The target, a DUF4440 domain-containing protein from Streptomycetaceae: MSALMERLTAWAAAERSGDAAALDGLLHQEFRGVGPFGFVLDREQWLRRFADGLHYSEFAFTSDFDIREVTGTAVVIGTQVQSGSYQGRPTDGSFRVTLILTGGPQWRLLGAHLSLRTPPAAPAAAS

The starting binder, a nanobody (VHH): QVQLVESGGGLVQAGGSLRLSCAASGRTFSILVMGWFRQAPGKEREFVAAIVWSDGTTYYADSVKGRFTISRDNAKNTVYLQMNSLKPEDTAVYYCAAITDIRRAFFGPSGFQYWGQGTQVTVSS

Structure prediction before any mutation:
Amino acid sequence: MSALMERLTAWAAAERSGDAAALDGLLHQEFRGVGPFGFVLDREQWLRRFADGLHYSEFAFTSDFDIREVTGTAVVIGTQVQSGSYQGRPTDGSFRVTLILTGGPQWRLLGAHLSLRTPPAAPAAAS
Amino acid sequence: QVQLVESGGGLVQAGGSLRLSCAASGRTFSILVMGWFRQAPGKEREFVAAIVWSDGTTYYADSVKGRFTISRDNAKNTVYLQMNSLKPEDTAVYYCAAITDIRRAFFGPSGFQYWGQGTQVTVSS
């Protein structure tokens, strides 16, 4: 298992267990997360999700779509499937996720971008 | 803090069109996303469409793509759902919804926190 794959496994485990301390060690200091509606969380907001009431009952990430490594940076595209709650409301979903990691072989997450599985370009009135 | 009132539901024949409206009141300056959900009898409430208030970016469920259009009128704090090519399977209570918290908006369709009372749409064959 490559160092990159070990880092991805550790990240998924930290998310699944809600382990903010473990996640803190996996994130780059400039980390930004982007949600399915395009809203951006900074590093502090991302880490606080669990204390704010996020709880996963299921969390899986499959990186079988694409892994590219270029000069100490890795871009990973995969599928995240989750079940759980945020402050008592369901967070069940399936997302296309892009992860950006830098500083190999230590590899820290610089970014995460979640996308809904949206169809090709919206109707003209919506776009 | 935000109140939502839907209107425009009714009975329509298959292949027809209907336009739903949802007016927001209260602390409307805090709205980040508005959207529509629907619930058929015996089924879970499902996401239909959303619009990001600041820039007009839209999102749709696969089942309505190409038939439904969400739009907004910022001056009236109102969101619309234009429903074309209606099918009997579109029969449901349609709910307007809103998000005002960036952390909830992060979760996409799962982040909606304010809900209207619902408006019935019935599509007959």

The site centred on the target's stretch from Gly33 to Leu41, where the loop carrying Phe37 joined two strands. Around it lay helical residues including Trp46, Arg49 and Asp52, further strand residues including Tyr86 and Leu116, and the loop from Arg89 to Asp92. All three nanobody CDRs met the target's Phe37 and Phe39, with CDR3 supplying most of the remaining interface.

Numbering runs sequentially along each chain and follows no antibody scheme. All structures and binding changes here were computed, not measured. Each round was built on and compared with the baseline, meaning the best design up to that point.

Round 1 paired D101N with R103Y, and owing to these substitutions the modelled complex strengthened. In CDR3, Asp101 had made no steady contact, whereas Asn101 rested against the target's Tyr86. Arg103 had formed a salt bridge with the target's Asp52, which Tyr103 traded for packing against target residues Leu41, Gln45, Arg49 and Tyr86. A broad ring may have suited this surface better than a charge, but the credit could not be divided between the substitutions. Both entered the baseline.

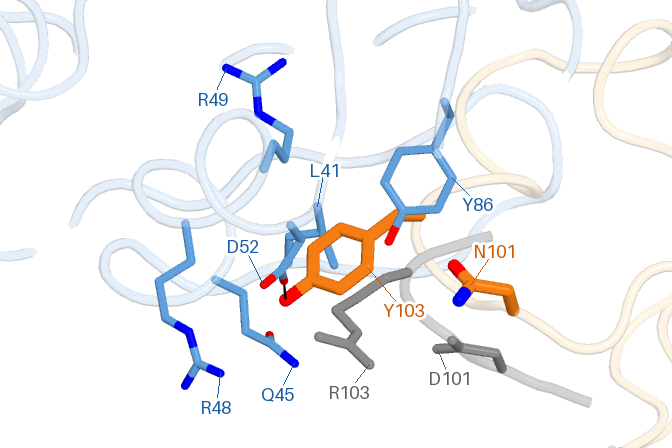
D101N and R103Y, with old side chains in gray and new ones in orange, near target residues Leu41, Gln45, Arg49, Asp52 and Tyr86 in blue. In every panel, a dashed line is a polar contact in that particular model; the description keeps to bonds found in a majority of the models.

Round 2 tried A105V, and predicted engagement of the target waned sharply. This CDR3 position touched the target's Phe39 as either alanine or valine, so the contacts alone did not explain the loss. Possibly there was too little room for a branched side chain.

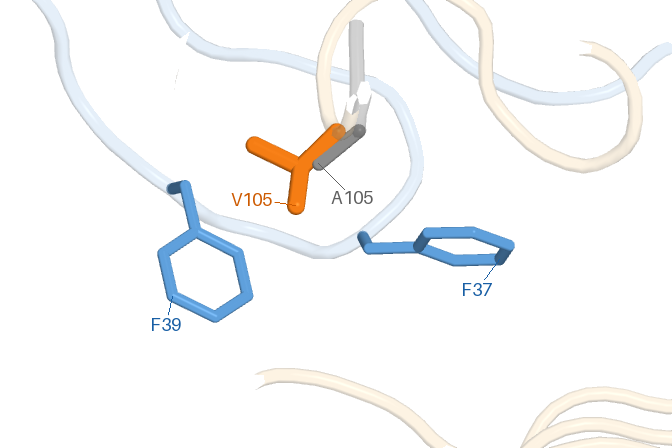
A105V beside the target's Phe37 and Phe39.

Round 3, G108L, left computed affinity far below the baseline. Gly108 in CDR3 had only grazed the target's Pro36, Phe37, Phe95 and Leu116. Leucine pressed against Phe37 and the pose shifted. New contacts formed around the target's Gln87 to Pro90, but the binder's Tyr59 lost its hydrogen bond to the Phe37 backbone, and its Ile99 lost contact with that residue. The added bulk probably pushed the binder out of place.

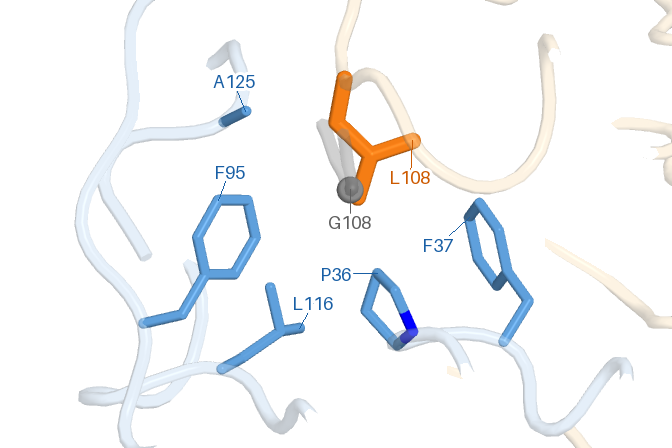
G108L among target residues Pro36, Phe37, Phe95 and Leu116.

When F106Y was introduced in round 4, predicted binding weakened. Phe106 in CDR3 had lain across target residues Gly33, Val34, Gly35, Phe39, Val40, Leu41 and Trp46. Tyrosine kept much of this and reached the target's Leu114, but lost Phe39 and Val40. A hydroxyl is costly to bury without a partner, which may have counted against it on this largely nonpolar patch.

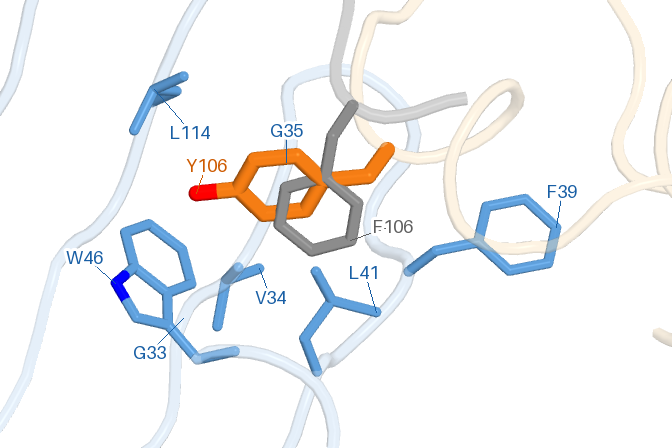
F106Y with the target's Gly33 to Gly35, Phe39, Leu41, Trp46 and Leu114.

With G108S in round 5, expected affinity decreased steeply. The variant could not be placed reliably on the target, so there were no new contacts to compare with glycine's light ones. Serine is much smaller than leucine, which suggested that even modest bulk was unwelcome here.

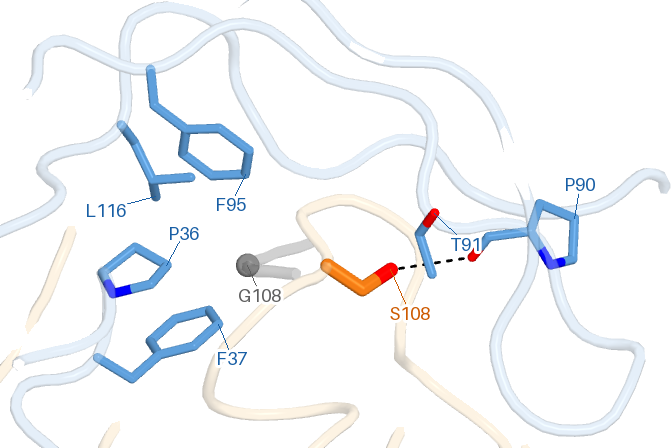
G108S with target residues Pro36, Phe37, Phe95 and Leu116.

Round 6 combined F106V and P109I, and owing to the pair the modelled complex weakened greatly. Val106 reached only Gly35 and Leu41 of the target patch that phenylalanine had covered. Ile109, also in CDR3, touched the target's Leu116 just as proline had. An underfilled patch was a plausible cause, although removing proline could also have loosened the loop.

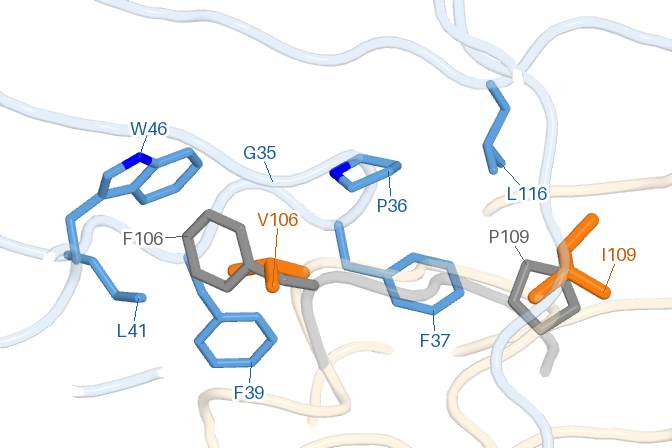
F106V and P109I near the target's Gly35, Leu41, Trp46 and Leu116.

In round 7, predicted engagement by the S110L variant persisted about unchanged. Ser110 in CDR3 had hydrogen-bonded to the backbone of the target's Thr91 and Asp92, while leucine leaned on the target's Phe95 instead, and several neighbouring contacts rearranged. Nonpolar packing apparently made up for the lost hydrogen bonds. With no clear gain, the baseline kept serine.

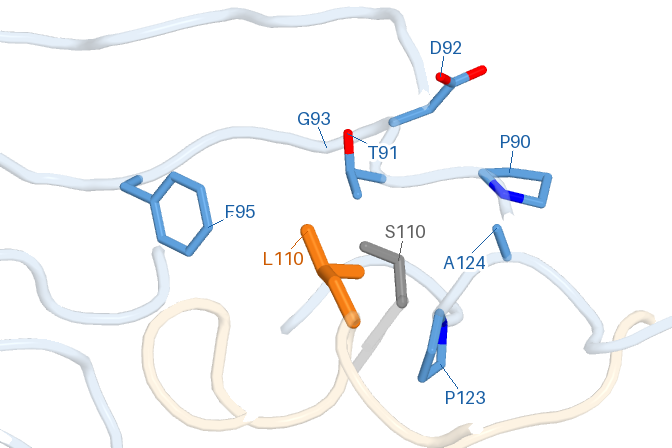
S110L beside target residues Thr91, Asp92 and Phe95.

Round 8, F107R, left computed affinity greatly diminished. Phe107 in CDR3 had sat against the target's Leu54, Tyr86 and Thr91. Arginine kept Leu54 and Thr91, even hydrogen-bonding to the latter, but lost Tyr86, as did the binder's Tyr103. A flexible, charged chain seemed a poor replacement for a ring in this aromatic cluster.

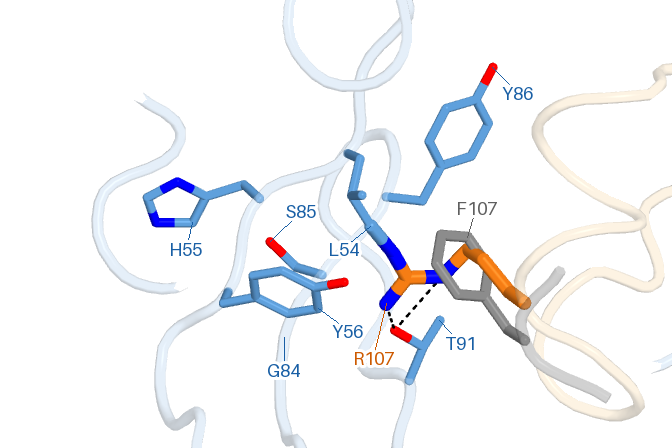
F107R with the target's Leu54, Tyr86 and Thr91.

When F106S went into the binder in round 9, predicted binding became much weaker. No dependable pose emerged. Small, polar serine presumably could not replace the ring's broad contact with the target's strands and Trp46.

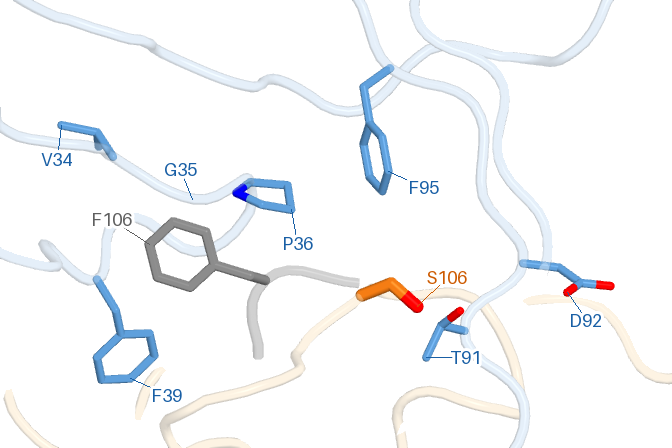
The F106S variant laid onto the baseline pose, with target residues Val34, Gly35, Pro36 and Phe39.

With G108A in round 10, expected affinity dropped heavily. Alanine pressed on the target's Phe37, which glycine had merely brushed. Meanwhile the binder's Ile99 lost that same residue, and its Phe106 lost the target's Phe39 and Val40. Leucine, serine and alanine had all been very costly, so the loop probably needed either the space glycine leaves or the backbone angles it allows.

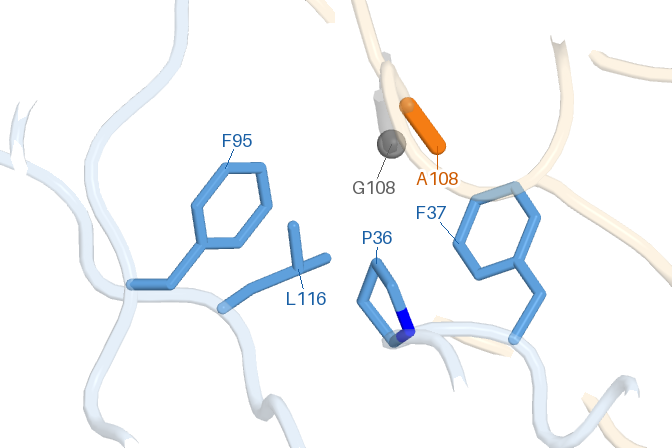
G108A near the target's Pro36, Phe37, Phe95 and Leu116.

Owing to Y59H in round 11, the modelled complex strengthened. Tyr59 in CDR2 had both packed against the target's Phe37 and hydrogen-bonded to its backbone, and histidine kept only the packing. The smaller ring may have fitted more comfortably, but the contacts did not account for the gain. His59 joined the baseline.

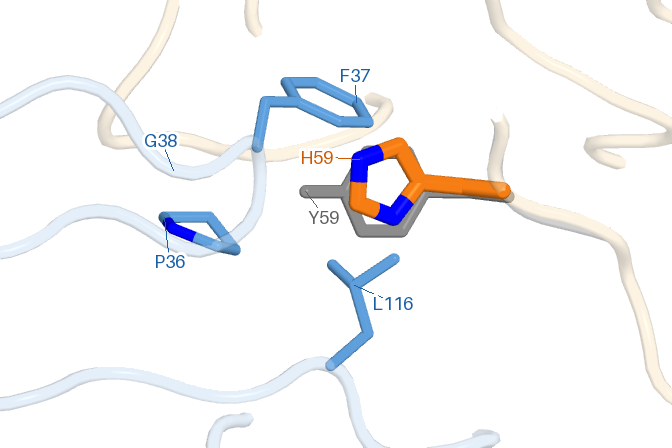
Y59H beside target residues Pro36, Phe37, Gly38 and Leu116.

Round 12 tried A105V with F107I, and predicted engagement fell away sharply. In the baseline, Ala105 had met the target's Phe39, and Phe107 the target's Leu54, Tyr86 and Thr91. The variant gave no trustworthy pose for comparison. Because A105V had already been very damaging alone, this said little about isoleucine at 107.

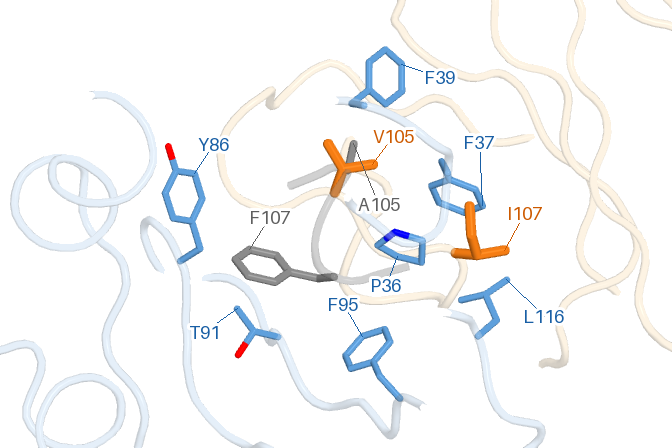
The A105V and F107I variant laid onto the baseline pose, with the target's Phe37, Phe39, Tyr86 and Thr91.

Round 13, Y103R plus F106Y, put computed affinity far below the baseline. Both altered residues had packed broadly, sharing the target's Leu41, and the variant could not be positioned with confidence. F106Y alone had cost less on an earlier baseline, which hinted that restoring Arg103 added to the damage, though the reversal was not tested separately.

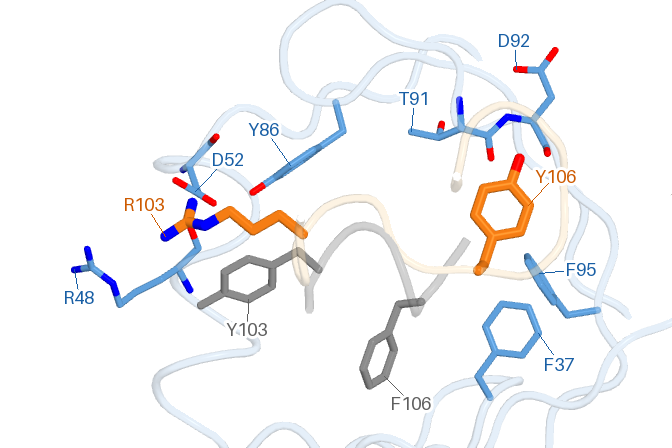
The Y103R and F106Y variant laid onto the baseline pose, with target residues Phe37, Arg48, Asp52 and Tyr86.

When F106M was introduced in round 14, predicted binding stayed about the same. Methionine held on to the target's Val34, Gly35, Leu41 and Trp46 while giving up Gly33, Phe39 and Val40. This suggested that a long nonpolar side chain could do the job without being aromatic. The baseline kept Phe106.

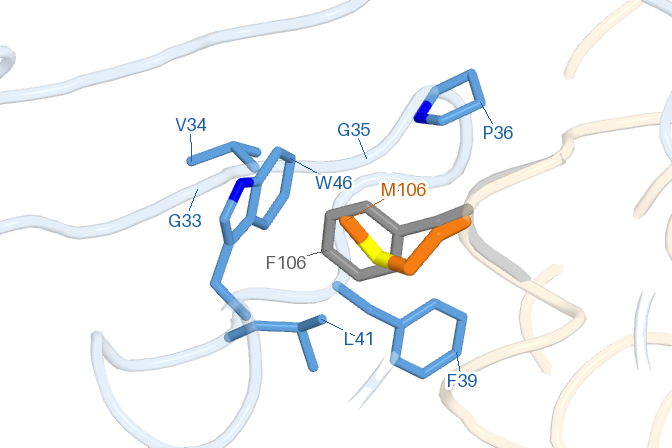
F106M among the target's Val34, Gly35, Phe39, Leu41 and Trp46.

With A105S in round 15, expected affinity increased. Serine lay against the target's Phe39 as alanine had, and the binder's His59 gained contact with the target's Leu116. Unlike valine, serine is small and unbranched, which may be why it fitted. No new hydrogen bond to the target appeared, so the reason it beat alanine remained uncertain. Ser105 was carried forward.

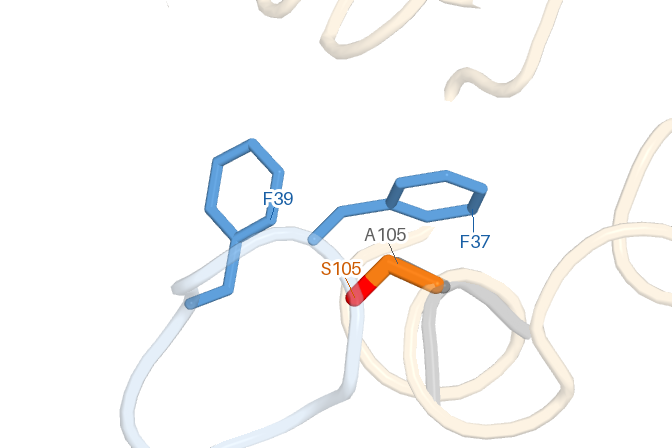
A105S next to target residues Phe37 and Phe39.

Round 16 brought V52I and Q113R, and the modelled complex stayed about as strong as before. Ile52 in CDR2 touched the target's Phe37 and Phe39, as valine had. In CDR3, Gln113 had scarcely reached the target's Arg89, whereas Arg113 packed against it and brought two positive charges together. Extra packing and repulsion may have offset each other. Neither substitution was kept.

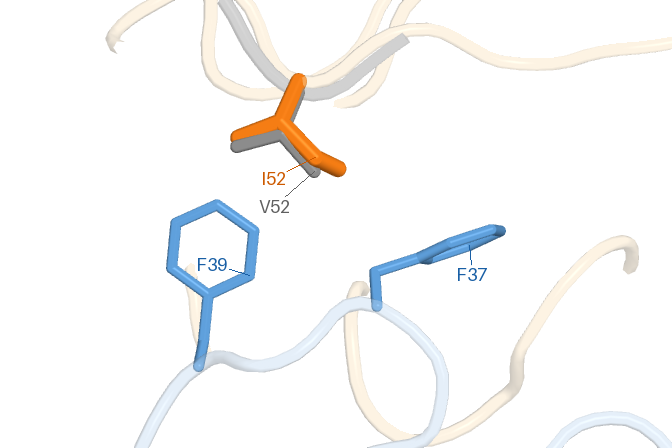
V52I with the target's Phe37 and Phe39.

In round 17, predicted engagement by the F106H variant waned severely. The extensive contacts of Phe106 gave way to an uncertain pose. Histidine is aromatic but smaller and more polar, so alongside the methionine result this suggested that nonpolar bulk mattered more than having a ring.

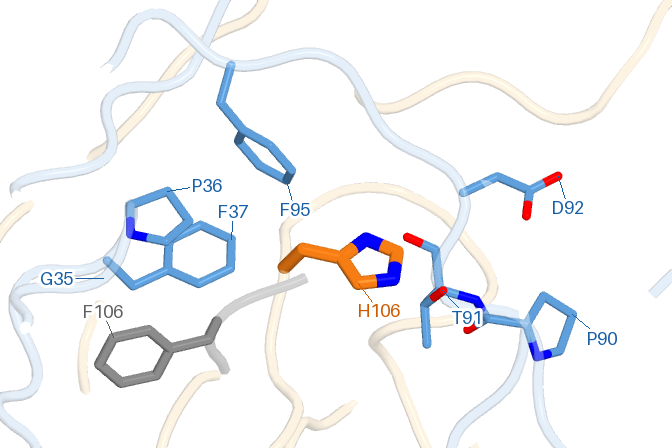
The F106H variant laid onto the baseline pose, with target residues Gly35, Pro36, Phe37 and Phe95.

Round 18, V33M with F106Y, left computed affinity much lower than the baseline. The binder adopted a different pose. Val33 in CDR1 had touched the target's Phe37 and Phe39, but Met33 kept only Phe39, and the binder's Tyr106 left its patch and just skimmed that same residue. The longer methionine may have compounded the penalty already seen for F106Y, though V33M was never tried alone.

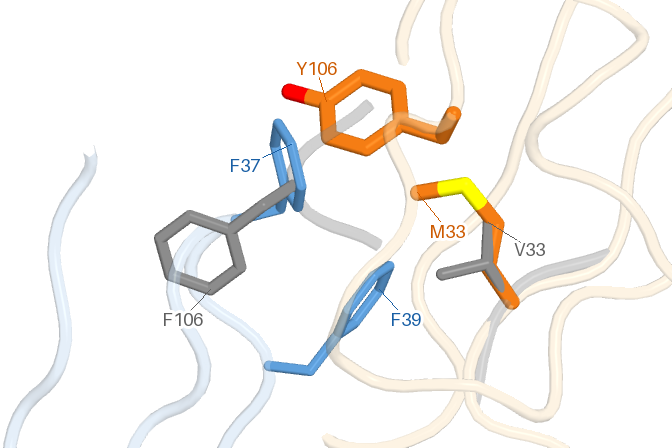
V33M and F106Y near the target's Phe37 and Phe39, with the old binder laid onto the new pose.

The best design overall came from round 15. It carried Y59H, D101N, R103Y and A105S, had a confidently modelled interface, and was predicted to bind far better than the starting nanobody.

Its sequence: QVQLVESGGGLVQAGGSLRLSCAASGRTFSILVMGWFRQAPGKEREFVAAIVWSDGTTHYADSVKGRFTISRDNAKNTVYLQMNSLKPEDTAVYYCAAITNIYRSFFGPSGFQYWGQGTQVTVSS

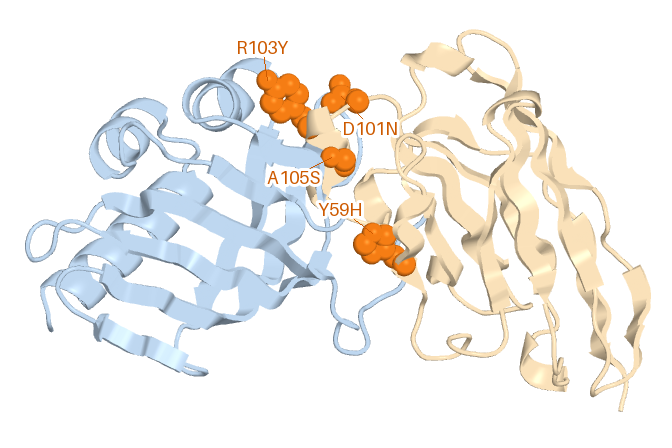
The whole final complex, with the target in pale blue, the binder in pale orange and the side chains that differ from the start as orange spheres.

For this target, the predictions favored a binder that surrounded the target's Phe37 and Phe39 with mostly nonpolar side chains, here Leu32, Val33, Ala50, Val52, Ile99, Ile102 and Phe112, with histidine preferred to tyrosine at 59. In CDR3, they favored a large nonpolar residue at 106, either phenylalanine or methionine, to cover the target's Val34, Gly35, Leu41 and Trp46. Around the target's Tyr86, they favored the binder's Phe107 and the pairing of Asn101 with Tyr103. Between these large residues they preferred small ones, with serine or, less well, alanine at 105 and glycine at 108.

Binder position 110 accepted serine or leucine, and the joint change at 52 and 113 made little difference. The choices to avoid, by these predictions, were small or polar residues at 106, valine at 105, arginine at 107 and any side chain at 108.